The target was a thioredoxin domain-containing protein from Euphyllophyta, or possibly one domain of it.

Target sequence: MTSEVLPIGSRAPYFELPEPATGNTWRLDNFSDKQALLVMFICNHCPYVVHLKKAFTDFAKDYLSKGLGIVAISSNSIKSHPQDGPQFMAADAKQYGYPFPYVYDESQSVAKAYGAVCTPDLFLFKKVADGFVLVYHGQFDDSRPRNGQPVTGKDMRAAVDCVLSGNEITFPPKPCVGCSIKWA

Starting minibinder: QRSFDELFNEFFEEGRYSVLSDLEERYGLSPEQMVELNRVAYEAMLEYLDADEALRYIERYAEEKLAQ

Structure prediction before any mutation:
Amino acid sequence: MTSEVLPIGSRAPYFELPEPATGNTWRLDNFSDKQALLVMFICNHCPYVVHLKKAFTDFAKDYLSKGLGIVAISSNSIKSHPQDGPQFMAADAKQYGYPFPYVYDESQSVAKAYGAVCTPDLFLFKKVADGFVLVYHGQFDDSRPRNGQPVTGKDMRAAVDCVLSGNEITFPPKPCVGCSIKWA
Amino acid sequence: QRSFDELFNEFFEEGRYSVLSDLEERYGLSPEQMVELNRVAYEAMLEYLDADEALRYIERYAEEKLAQ
């Protein structure tokens, strides 16, 4: 699972995925007017994601007006985890007030193209002339269930601030910790 | 910390079906009830160091508070 990590500088793989909450379809190029794009692999049930869901909304409210695009993707198999499926995704997005699209990767081909392995798995891209390039692949913050650290988004906020200011991200990313993606 | 990891692995990383999906099917839980149950399961995992205690709490919650 670790040998297929999408390298820094890689182009954002294409996606075209349905948003269960609205019936809209979201494509990579829908974010072409943004200065940065955060692609978040998440799900409904994972406690590492539940730990962060409210903060994802707060973080998004701080940055969506500043040129950051955000898309959340669930790639979990509904054969093994039907509670991660589309109607449950719609309810989750509503309950937590996600101000970004939460889209369903039924074929899991998007997760595979990104080399995503867990939830949360967070990929931050910078806009370039003809797409997006990966600049940060790492944790939201140091907070984990039971570790006493507040959920602040410290690491992701620092990374996004760099990209939006036109600066290099100079701190080493720490890996995401989460549930394994549930493959079919 | 180890108990949380064991509970996490038992419910979310291992097996073909999660306990949460079993409870959804058993009680016919709505999508809104499953949002609540996911939160309750997370909170139980924070509260209890023992997987069996957390599981019993989650199952009782679903039966007593969510089931029709």

Nothing was measured in a lab; all structures and effects here came from computer prediction.

The first step, N38I, was expected to reduce affinity sharply. N38, on the binder's third helix, had rested against target H45, and with isoleucine there the complex could not be modelled reliably. The site may need a polar amide, or may have no room for a side chain that branches so near the backbone.

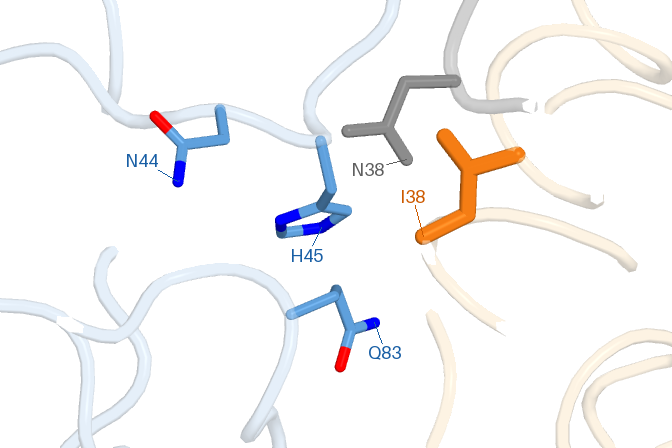
N38I beside target N44, H45 and Q83, with the old side chain gray, the new one orange and target residues blue. Throughout, dashed lines are the polar contacts of just the one model drawn; some don't hold up in repeat predictions, and the text doesn't count them.

Combining R16Q, S21T, Y27F and N38Y gave what was expected to be a weaker binder. Y38 reached target N44 and Q83 as well as H45, while binder T21 traded packing on target P82 for a hydrogen bond to Q83. Binder Y17 also engaged target H81 and Q83, and binder E24 left target F88. Positions 16 and 27 had no lasting contact. The added contacts brought no net benefit, though no single substitution could be blamed.

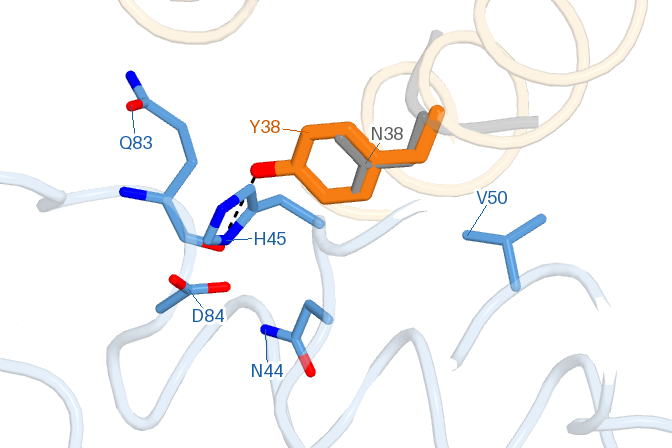
N38Y with target N44, H45, V50, Q83 and D84.

On its own, M45L was expected to lower affinity. This helix 3 position kept its backbone hydrogen bond to target R146 but stopped packing on target P47. Leucine is shorter and less flexible than methionine and perhaps could not reach the proline ring. The starting design remained the current lead.

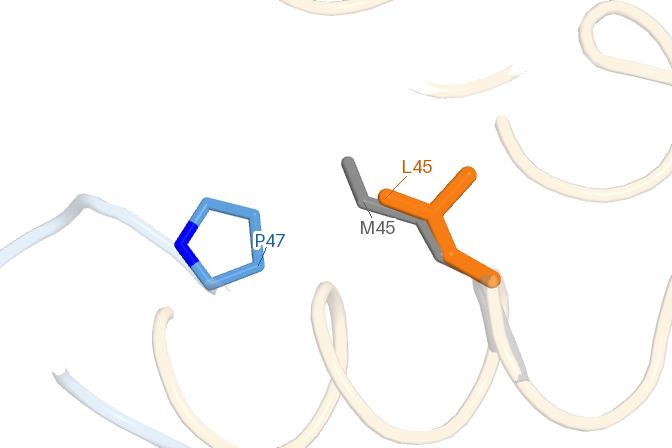
M45L next to target P47.

A much weaker binder was expected from S18Q, P31Q, Y42H and M45Q together. No dependable binding arrangement emerged. Binder Y42 had lain against target P47, V50, H51 and P145 and hydrogen-bonded to H51. Binder P31 had covered target Q87 and F88, M45 had touched P47, and S18 had no regular partner. Making three contacting side chains more polar at once plausibly stripped away too much hydrophobic packing.

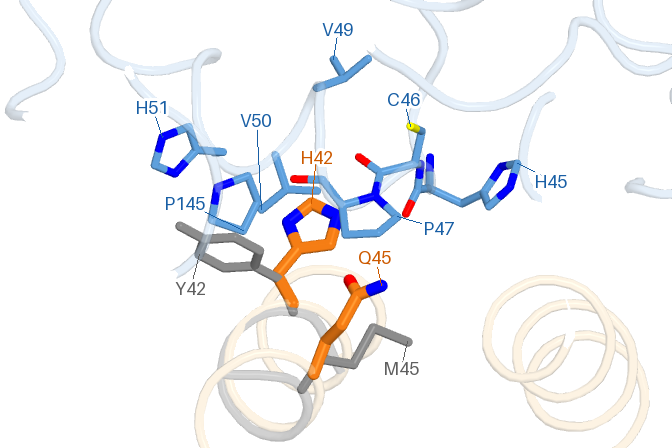
Y42H and M45Q, laid onto the earlier design's pose, with target residues including P47, V50, H51 and P145.

The pair M34V and Y42N was also expected to cut affinity substantially. N42 still touched target P47 and V50 but lost P145 and H51, hydrogen bond included. V34 kept target F88 and lost Q83. Elsewhere, binder F4 came off target P47 and Y48, and binder L46 lost its backbone bond to target R146, although N38 gained a bond to the target's N44 backbone. Shrinking two helix 3 side chains seemed to loosen the wider interface.

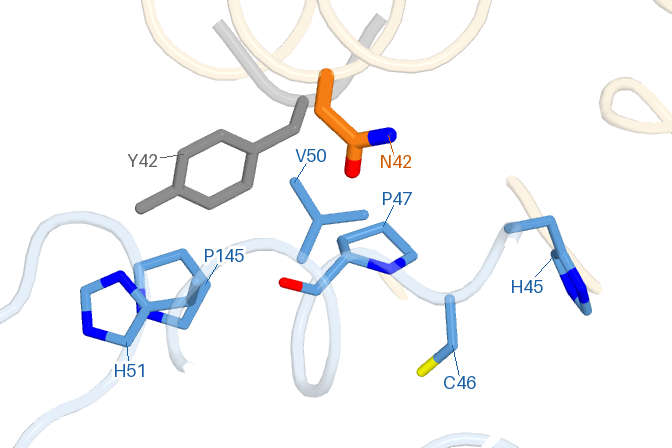
Y42N among target H45, C46, P47, V50, H51 and P145.

With F8H, F12E, V19A and S21D, the design was expected to be a stronger binder, and it became the current lead. On helix 1, H8 retained the phenylalanine's contacts with target P47, Y48 and C179. E12 gave up packing on target H45 and P47 and formed a salt bridge with target K182. On helix 2, D21 stayed against target P82, and position 19 remained out of contact. The new charge pair was the likeliest explanation, but this step did not isolate it.

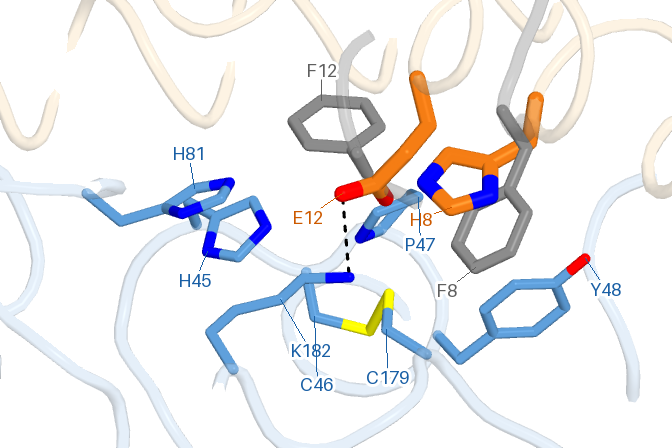
F8H and F12E with target residues including H45, P47, Y48, C179 and K182.

Next came L7A with N38A, expected to reduce affinity greatly. The model could not settle on a bound position. Alanine removed most of the side chain that had met target H45 at binder position 38. L7 had no consistent target contact, but trimming it may have weakened the binder's own helix packing, so either substitution could have been responsible.

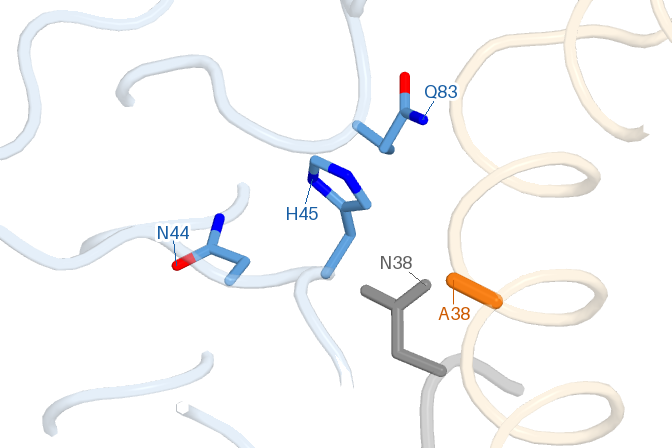
N38A near target N44, H45 and Q83.

M45L returned alongside E47K, and the pair was expected to enhance affinity, so both were carried forward. In this background binder M45 had only grazed target P47, leaving little packing to lose. L45 made a backbone hydrogen bond to target R146, and the binder's Y48 gained one too, although binder L46 stopped packing on that arginine. K47, like the glutamate before it, had no steady partner. The contrast with M45L alone could have come from E47K, the previously adopted substitutions, or both.

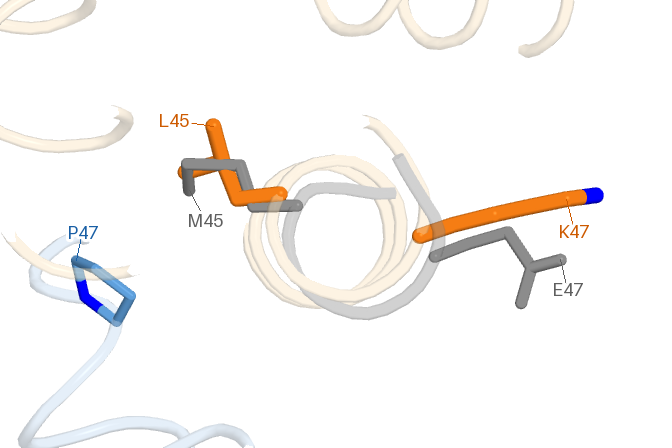
M45L and E47K, with target P47.

Y48N, in the binder loop after helix 3, was expected to leave affinity about the same and was not kept. The tyrosine had bonded to target R146 through the backbone, and the asparagine also hydrogen-bonded to R146. Binder L46 exchanged its backbone bond to that arginine for packing against it. The aromatic ring therefore appeared dispensable here.

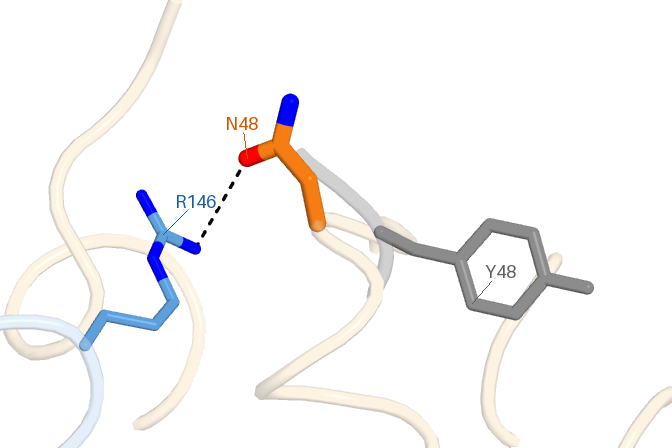
Y48N beside target R146.

Y17Q plus V35H was expected to make a far weaker binder. The complex had no trustworthy predicted geometry. In the current lead, Y17 on helix 2 leaned on target H45, and V35 on helix 3 fitted against target A91, D92 and Q95. Glutamine removed an aromatic contact, while histidine put a larger, polar ring where a compact side chain had met a target helix. Either might have been disruptive.

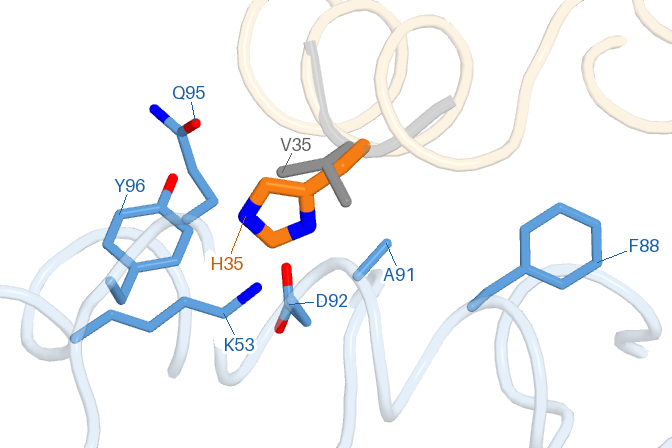
V35H, laid onto the earlier design's pose, with target residues including F88, A91, D92 and Q95.

A steep fall in affinity was expected for D21F, L45W, L46Q and L49W, a set that yielded no convincing complex. Binder L45 and L46 had both made backbone bonds to target R146, with L46 also covering target P145 and L49 just brushing R146. Two tryptophans may have crowded this target loop, while glutamine offered its proline a less hydrophobic partner. Binder D21, beside target P82, also became much bulkier, so the cause stayed unresolved.

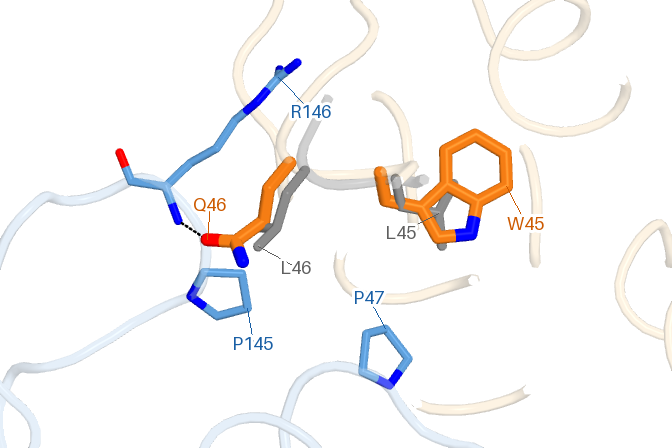
L46Q and L45W with target P47, P145 and R146.

The step combining E12F, N38Y, L45M and L46Q was expected to weaken binding severely. Again the binder could not be placed with confidence. Restoring the original phenylalanine removed E12's salt bridge to target K182 and a hydrogen bond it now made to target H81. The other substitutions put a bulky ring by target H45, restored methionine at binder position 45 and replaced the leucine facing target P145. Their effects could not be separated.

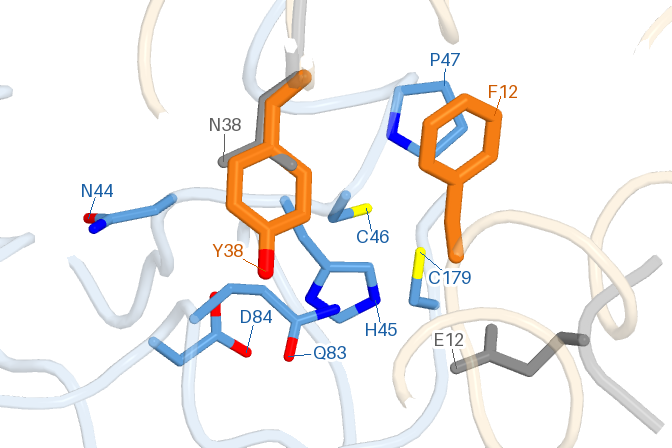
N38Y and E12F, laid onto the earlier design's pose, with target residues including N44, H45, P47 and Q83.

H8F, E12Y, E24A and N38Y produced a design expected to be a much weaker binder. Y38 packed on target N44, H45 and Q83 and bonded to the Q83 backbone, F8 added target C179, and position 24 stayed peripheral. Y12 lay on target H45 and P47 in place of the glutamate's polar contacts, with binder E13 taking over the bridge to target K182. Binder L45 and Y48 both lost their backbone bonds to target R146. Extra aromatic packing may have come at the cost of the fit along that loop.

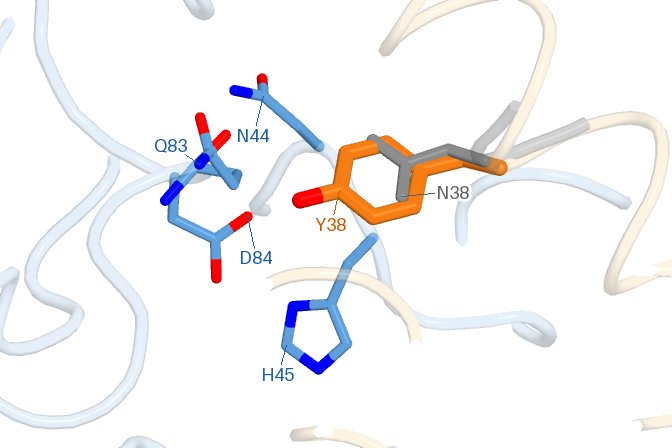
N38Y with target N44, H45, Q83 and D84.

Affinity was expected to drop markedly with S3N, M34L, V35I and L49V, conservative as they were. L34 touched target Q83 in addition to F88, and I35 added target N44 and F88 to the valine's contacts. Binder positions 3 and 49 still only skimmed target R146. The contacts did not explain the loss, although a tight shape requirement at 34 or 35 was one possibility.

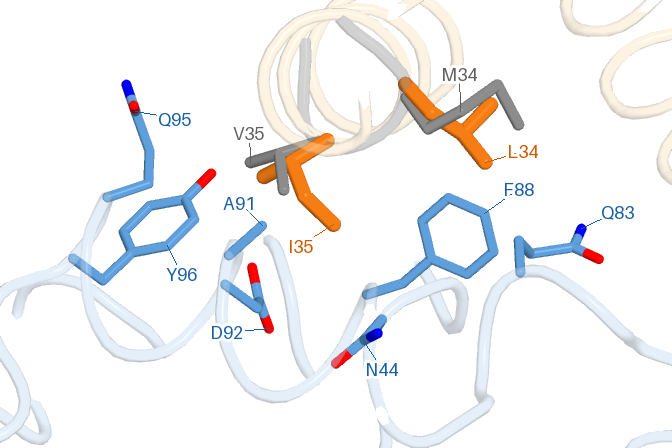
V35I and M34L with target residues including N44, Q83, F88, A91, D92 and Q95.

R39G with I58V was expected to reduce affinity. Binder R39 had made only glancing contact with target V50 and Y96, which glycine lost, and position 58 on helix 4 touched the target in neither form. The cost may have been internal, since glycine tends to destabilize a helix, here the one carrying much of the interface, and valine fills less space than isoleucine.

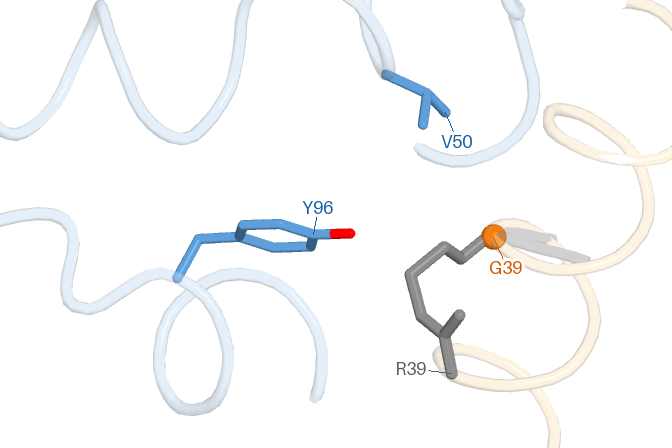
R39G near target V50 and Y96.

The single substitution E12T was expected to give a far weaker binder. No reliable bound structure was obtained. Threonine is short and uncharged, so it probably could not replace the glutamate's links to target K182 and H81, nor supply the packing that phenylalanine had provided in the starting design. It also suits a helix less well. This was direct evidence that binder position 12 mattered in the current lead.

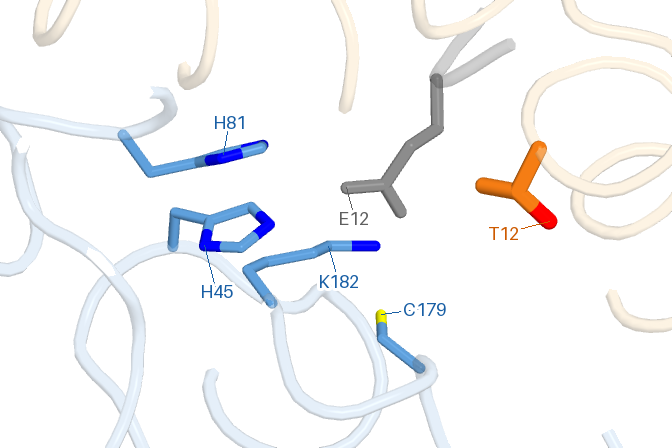
E12T with target H45, H81, C179 and K182.

For P31M and E32M, the expectation was a weaker binder. At the start of helix 3, M31 reached target Q87 as well as F88, and M32 packed on target A91 and Q95, where the glutamate had hardly touched A91. Binder H8 lost target Y48. Proline and glutamate both suit the first turn of a helix, so replacing them may have cost more than the new packing returned.

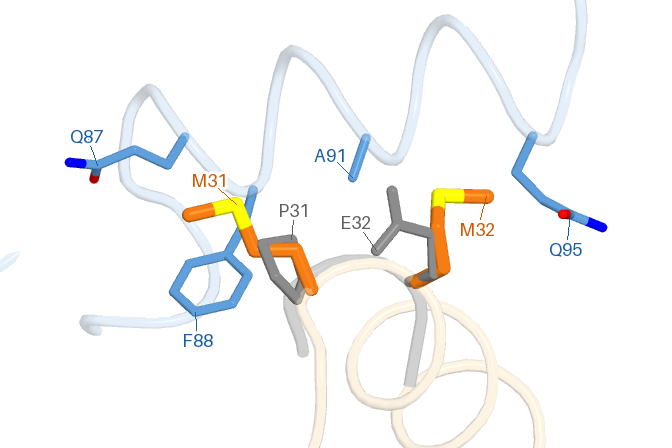
P31M and E32M with target Q87, F88, A91 and Q95.

R16G was expected to enhance affinity and was adopted. Neither residue at this helix 2 position made a sustained target contact, and binder H8 lost its packing on target Y48, so the contacts did not account for the gain. Glycine may have let the nearby backbone settle differently.

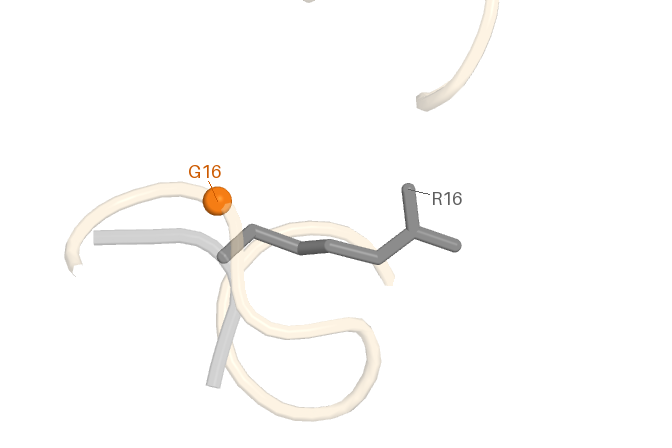
R16G, with no target residue close enough to be drawn.

That design was the best overall, carrying F8H, F12E, R16G, V19A, S21D, M45L and E47K. It had a confidently modelled interface and was expected to be a much stronger binder than the starting design.

Final sequence: QRSFDELHNEFEEEGGYSALDDLEERYGLSPEQMVELNRVAYEALLKYLDADEALRYIERYAEEKLAQ

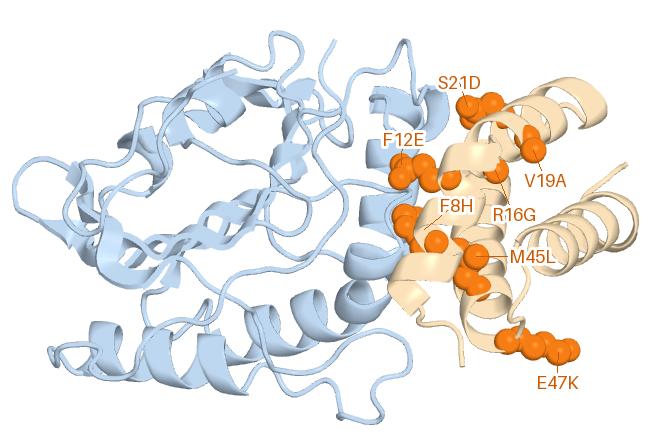
The whole final complex, with the target pale blue, the binder pale orange and side chains that differ from the start as orange spheres.

The predictions favored a binder whose third helix carried most of the interface. That meant a small polar asparagine at 38 against target H45 and Q83, and tyrosine at 42, long enough to span target P47, V50 and P145 while hydrogen-bonding to H51. Binder P31, M34 and V35 supplied nonpolar packing along the target helix from Q83 to Q95. Leucine at 46 covered target P145, and the backbone at binder positions 45, 46 and 48 bonded to target R146. Apart from N38, support for these side chains came from combined substitutions.

On helix 1, the predictions favored glutamate at 12 facing target K182. The best design also had rings at 4 and 8 over target P47, with Y17 and D21 on helix 2 meeting target H45 and P82, though none of those four was tested alone.

The changes to avoid were isoleucine at 38 and threonine at 12, each very costly alone in the predictions. Less certainly, the results argued against alanine or tyrosine at 38, smaller residues at 42, larger ones at 35, glycine within helix 3 and bulky or polar replacements facing target P145 and R146. Several designs that gained contacts were still expected to bind more weakly, so well-matched shape and charge appeared to matter more than added packing.